# Shaping a minibinder for a DNA repair methyltransferase

Our target is a methylated-DNA--[protein]-cysteine S-methyltransferase from the Parcubacteria group, possibly a single domain of it. The site is made mostly of helices and loops, with hydrophobic side chains lying among charged and polar ones.

Here is the target: MDKDKNFFQKVYEVVKKIPAGKVATYQQVATIVSTPRAAQAVGWALRALSENQLAVVPWQRVINSKGMISIENLKAPKEYQAKLLKDEGVEVRLVENNYFIDLKKYLWDPHTN

And here is our starting minibinder, 63 residues long: MSEKRKKELRKKAKLMFKLLMQKRPNASLETVLDDIEEIYKRKLDEEELRFMKEVVEELYNNQ

Computed backbone of the complex, before any changes:
Amino acid sequence: MDKDKNFFQKVYEVVKKIPAGKVATYQQVATIVSTPRAAQAVGWALRALSENQLAVVPWQRVINSKGMISIENLKAPKEYQAKLLKDEGVEVRLVENNYFIDLKKYLWDPHTN
Amino acid sequence: MSEKRKKELRKKAKLMFKLLMQKRPNASLETVLDDIEEIYKRKLDEEELRFMKEVVEELYNNQ
């Protein structure tokens, strides 16, 4: 039964639903998978992605609650995540060596369509 | 540059090359090298960046 799906697979399934040009926070993903205190574990799940999974799971669309790209996401440098988001039409601002996305503009609303 | 560091940079170059080509399989070498510079120019010194670009160019020409 699907009770046996591990937490990591549930995270990947939710992340695949984030539309191109939108972002979600680690906390939002944790809440959707019904483990709301597990935002850090969402980061661990994304860091565990294999090279082949990096091609099909849109891990780049997950950022922290400050709207910032964080190192918890990365087998690759944060500049690569910024590049992927820019390629999707997301505005990314560099402030003091950190990359920020305006959550009011880009946060995914999973209840629309 | 130490051999340990070269091994680390080759590993990073191979992964990044794979990821970039998966996203844009028809990208020119010039485009791929520009992407490498954008991604790494704030993280690598001049010698390291040159080495990474050389590895990426080799990978591109051997695919």

Every structure and every change in binding I describe is computed, and none has been measured at the bench.

The binder's first helix rests L15, M16 and L19 against target E51, K75, L54 and Y80. Its second helix sets I39 against target P77, Y80 and K83, while D35 and E38 form salt bridges with target K83 and K86, respectively. Each variant is built from the best design so far, the incumbent, and compared with it.

## The surface around target P77 and Y80

In the presence of Y40W, predicted binding appears essentially unaffected. Tyrosine and tryptophan both lean on target P77 from the second helix, and the larger ring finds no additional partner. We keep the tyrosine.

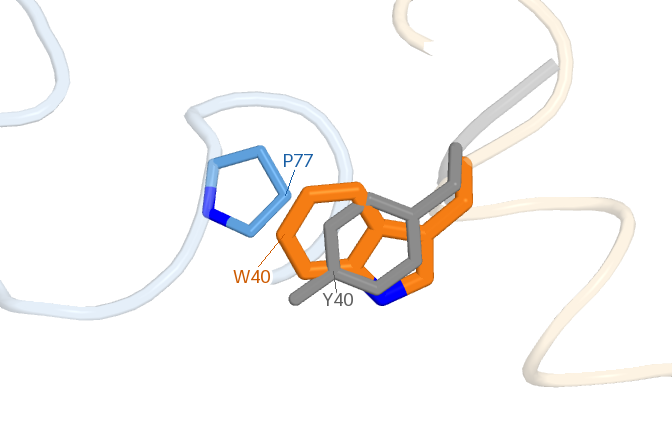
Y40W beside target P77, with the old side chain in gray, the new one in orange and the target in blue. Here and below, any dashes link polar atoms that lie close in one sampled model; only those that persist from model to model count as bonds in the text.

In our computational screen, L15A/L19F/D35A is predicted to weaken binding greatly. Originally, binder L15 touches target E51 and K75, L19 touches L54 and Y80, and D35 pairs with K83. The variant cannot be placed reliably. Lost packing, a crowded ring or the missing charge could each be responsible, and we keep none of these replacements.

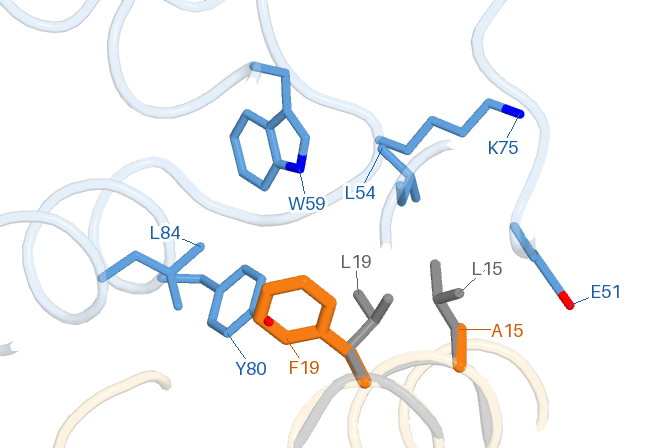
L19F and L15A overlaid on the earlier pose, among target E51, L54, K75 and Y80.

Now, when it comes to M16Y/I39L/R42N, modelled binding gets much worse. Binder M16 and I39 share target Y80 in the incumbent, and R42 hydrogen-bonds to target N97. Reshaping both neighbours of that ring may spoil the fit, but there is no trustworthy arrangement to inspect.

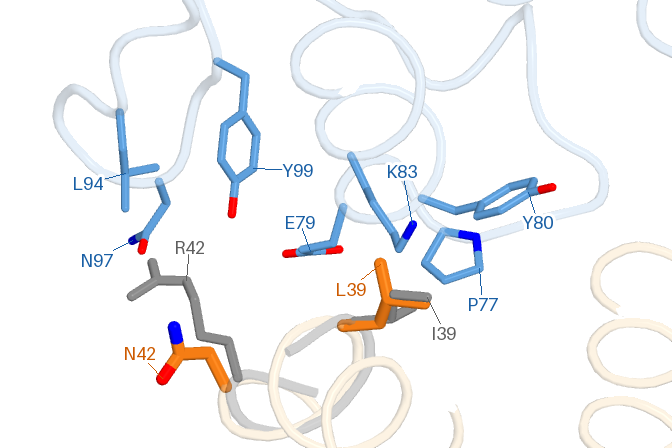
I39L and R42N overlaid on the earlier pose, near target P77, Y80, K83 and N97.

Following M16A/Q22H/E38W, the complex is predicted to be less stable. Binder H22 settles against target A55, and W38 trades a salt bridge for packing across target E79, A82, K83 and K86. Meanwhile, A16 lets go of target Y80, I39 loses K83, and binder D35 comes near the similarly charged target D87. The added packing apparently cannot cover these costs, so the starting design stays.

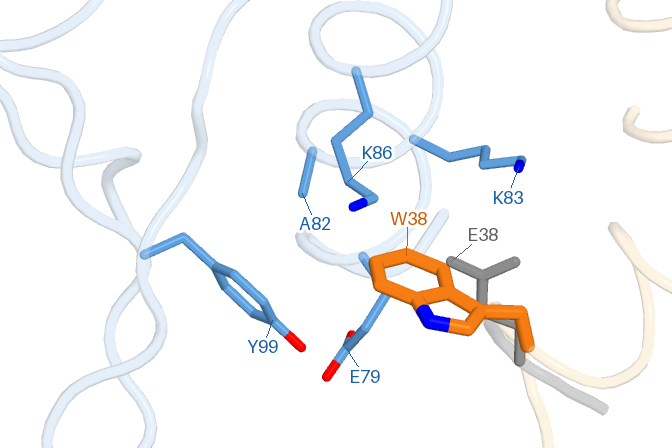
E38W with target E79, A82, K83 and K86.

## The first helix and the target's N52 to Q60 stretch

In the presence of K23R, predicted binding appears greatly enhanced. Lysine, at the end of the first helix, simply lies against target L84. Arginine keeps that contact and hydrogen-bonds to target Q60 and the backbone of L54. Its flat guanidinium group donates hydrogen bonds in several directions, which probably explains the advantage. Binder Q22 also gains a hydrogen bond to target N52, and E38 gains packing against K83. This is our new incumbent.

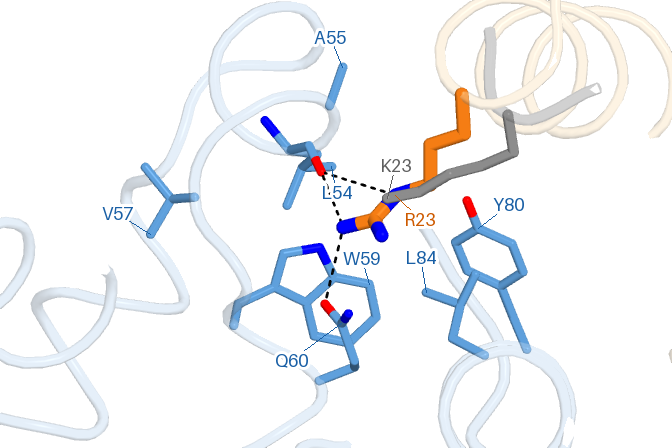
K23R among target L54, A55, Q60 and L84.

Our screen predicts that L15T leaves binding about the same. The smaller threonine retains target K75 and gives up E51, suggesting that leucine's contact with that glutamate matters little. The incumbent is unchanged.

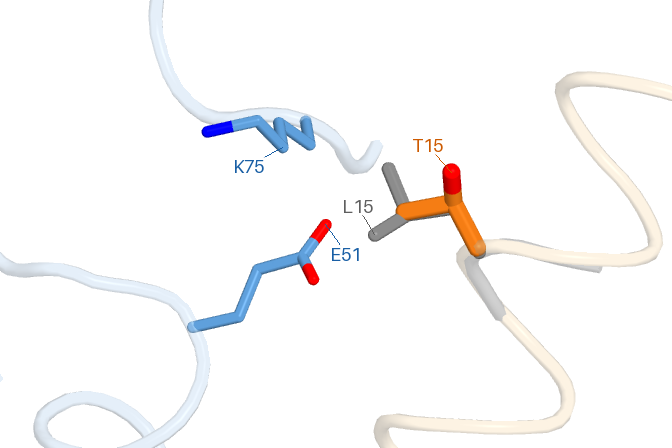
L15T beside target E51 and K75.

When it comes to L15T/M16Q/R24K, computed binding gets far worse, and no dependable placement emerges. Since L15T is tolerated alone, suspicion falls on the other replacements or the combination. Glutamine puts a polar amide where methionine meets target Y80, and lysine in the binder's loop keeps the positive charge that R24 holds near target K83.

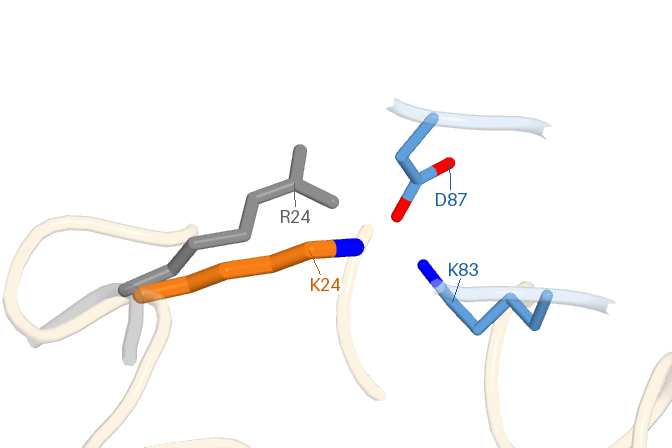
R24K overlaid on the earlier pose, near target K83 and D87.

Following L15T/Q22K/K43G, the modelled complex is more stable. Binder K22 preserves glutamine's hydrogen bond to target N52 and its contact with A55, and also lies against N52. R23 now touches A55 too. There are losses: G43 gives up target P77 and E79, while T15's packing and K18's salt bridge with target E51 both go. A closer fit around position 22 is a plausible cause, but no variant isolates it. All three replacements enter the incumbent.

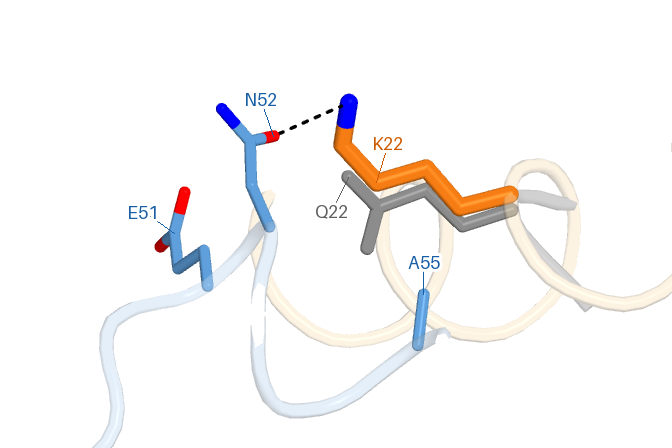
Q22K with target E51, N52 and A55.

With K22R/R23A/R42D present, predicted binding appears sharply diminished. Binder R22 finds a salt bridge with target E51, but A23 cannot make arginine's hydrogen bonds, and D42 only grazes target L94, where the incumbent's R42 rests. The whole binder shifts, bringing T15 and M16 onto target P77 and taking L19 off L54. Given what K23R does alone, losing R23 probably contributes.

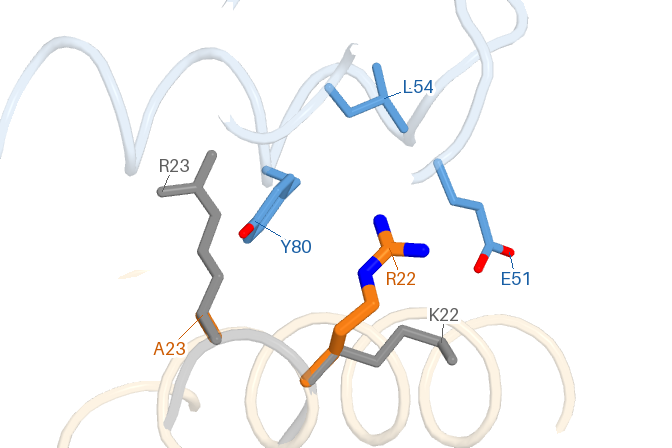
R23A and K22R near target E51, L54 and Y80, with the old binder overlaid on the new pose.

## In and around the target's K75 to P77 loop

In our screen, K12E is predicted to weaken binding severely. Binder K12, on the first helix, has no lasting target contact, and glutamate merely brushes target P77. Yet T15 loses target K75, M16 exchanges A76 for P77, and K22 picks up E51. Repulsion from target E79 might disturb the helix's seating, though the contacts do not establish why the penalty is so large.

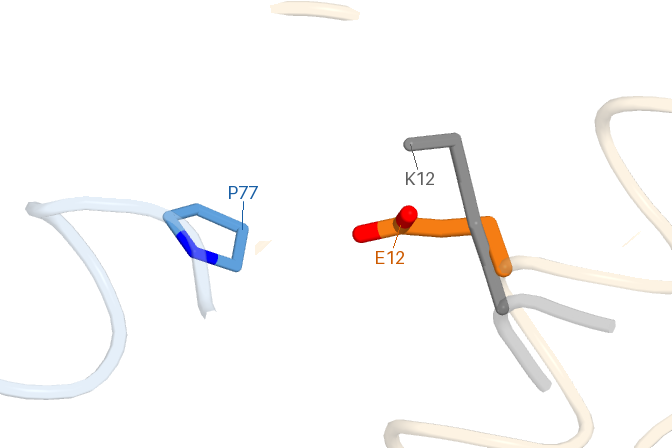
K12E beside target P77.

As for L9I, expected binding stays about where it was. Neither side chain engages the target from this early part of the first helix, and the incumbent keeps its leucine.

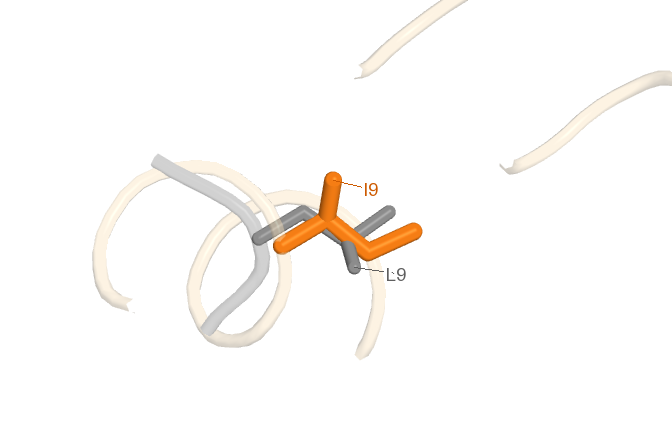
L9I, with no target residue close enough to draw.

Following I39H, the complex is predicted to be far less stable, and its geometry becomes uncertain. Isoleucine fits against target P77, Y80 and K83, whose rings and hydrocarbon stem offer a greasy surface. A flat, polar imidazole presumably suits that surface poorly. Here we can assign the loss to a single replacement.

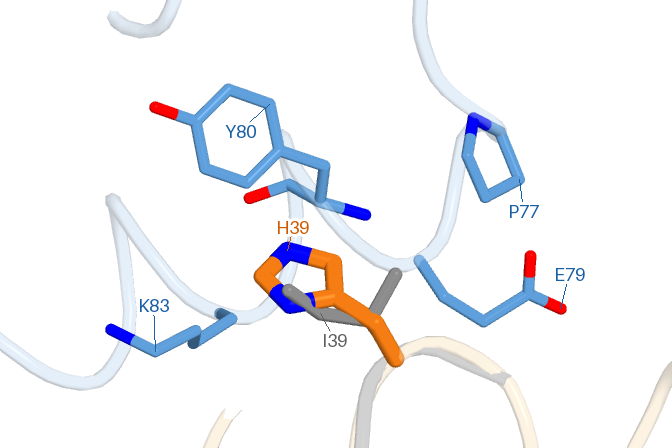
I39H overlaid on the earlier pose, among target P77, E79, Y80 and K83.

In the presence of T15N/M16Q/N26K, modelled binding appears diminished. Binder N15 hydrogen-bonds to the backbone of target K75, but Q16 only skims P77 and Y80, whereas methionine sits against A76 and Y80. Loop position 26 stays unengaged, and R23 loses target A55. Poorer packing at position 16 may outweigh the new hydrogen bond.

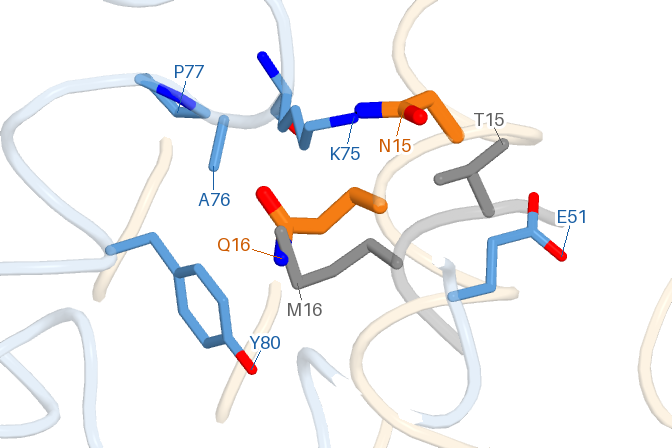
M16Q and T15N with target K75, A76, P77 and Y80.

Our calculations predict that T15I/D35L/I39V weakens binding greatly, and they give no reliable complex. Isoleucine removes the hydroxyl beside target K75, leucine cannot form aspartate's salt bridge with target K83, and valine has less reach toward target P77 and Y80. We cannot separate these effects, and the incumbent stands.

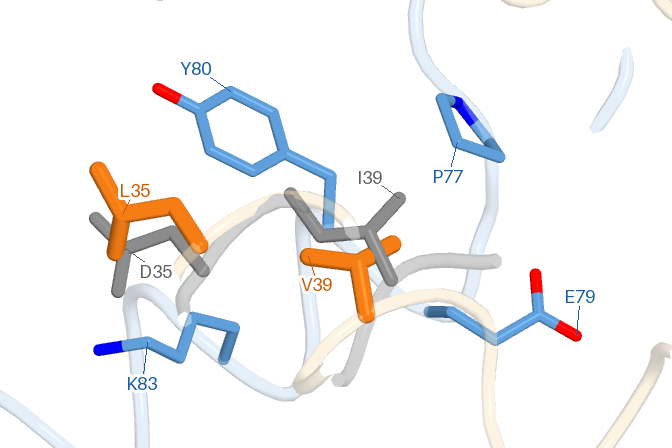
I39V and D35L with target P77, E79, Y80 and K83.

## The periphery and the strand at target L94

Now, when it comes to D45N, predicted binding hardly moves. This binder loop position has no steady partner with or without its charge. Binder K22 gains a contact with target E51, to no evident benefit, so we keep D45.

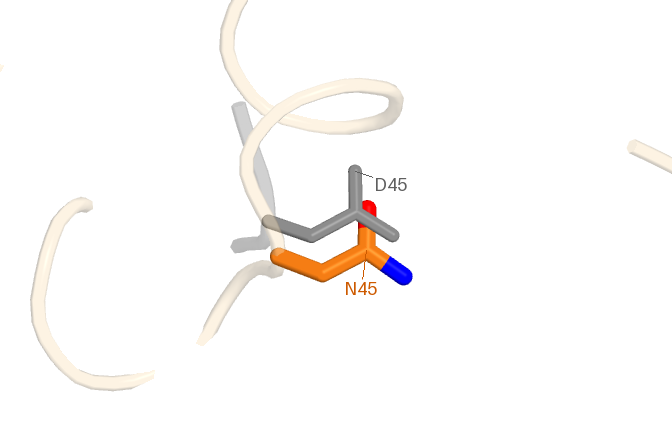
D45N, with no target residue near enough to show.

Following K14E, the computed complex is about equally stable, and the incumbent stays. Neither residue holds onto the target. Notice that the same charge reversal is costly at binder position 12; two steps along a helix, a side chain points a very different way, which may explain the contrast.

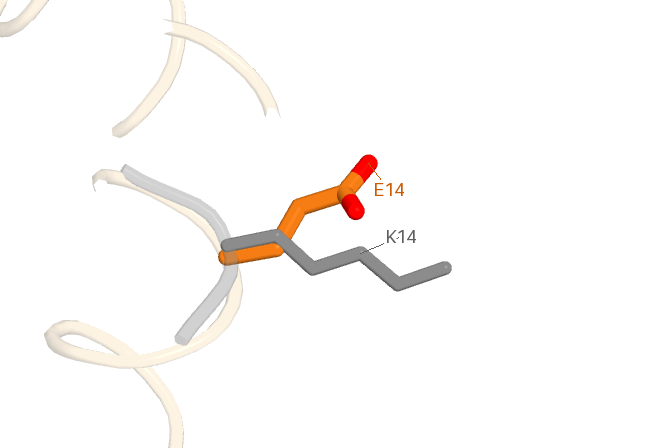
K14E, with no target residue within drawing distance.

In the presence of R42M, predicted binding appears greatly diminished. Methionine still reaches target L94 from the second helix, but across the interface binder T15, M16 and K22 lose their packing against target K75, A76 and N52, respectively. Arginine's charge or length may help orient the binder, although the local contact does not explain the result. We keep R42.

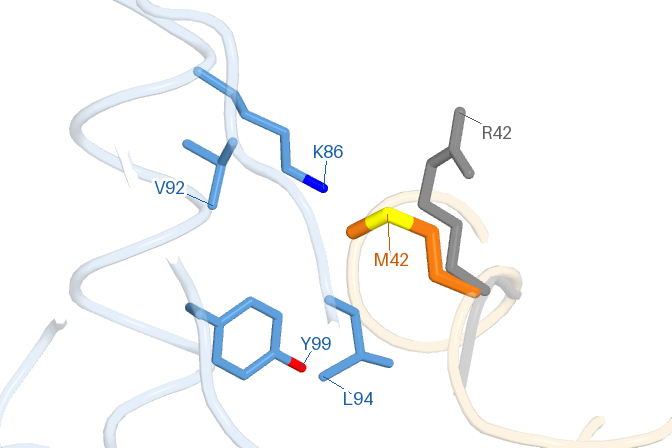
R42M near target K86, V92, L94 and Y99, with the old binder overlaid on the new pose.

## The interface as a whole

The best design carries L15T/Q22K/K23R/K43G. Its interface is modelled with confidence, and it is predicted to bind far better than the start.

Here is its sequence: MSEKRKKELRKKAKTMFKLLMKRRPNASLETVLDDIEEIYKRGLDEEELRFMKEVVEELYNNQ

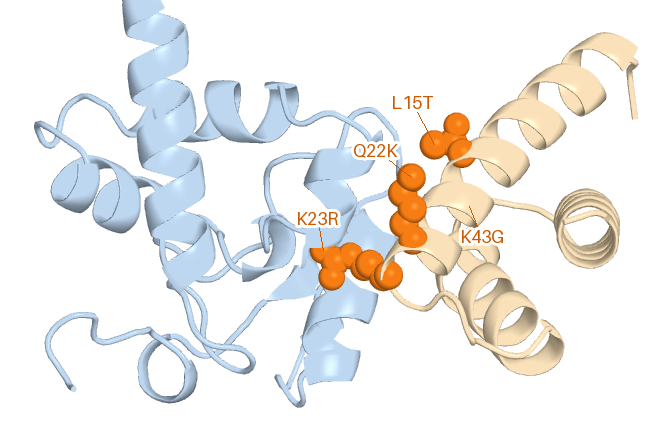
The final complex, with the target in pale blue, the binder in pale orange and side chains that differ from the start as orange spheres.

So what does this target want? The predictions most clearly favor arginine at binder position 23, hydrogen-bonding to target Q60 and the L54 backbone. They favor isoleucine at 39, against target P77, Y80 and K83, and arginine at 42, beside target L94.

On evidence from combined replacements only, they also favor hydrophobic M16 and L19 around target Y80, acidic D35 and E38 opposite target K83 and K86, and lysine at 22 against target N52 and A55. Binder position 15 accepts leucine or threonine, and 40 accepts tyrosine or tryptophan.

The predictions argue against histidine at 39, methionine at 42 and glutamate at 12, and more tentatively against trading the hydrophobic centre or the salt bridges to target K83 and K86 for new contacts elsewhere.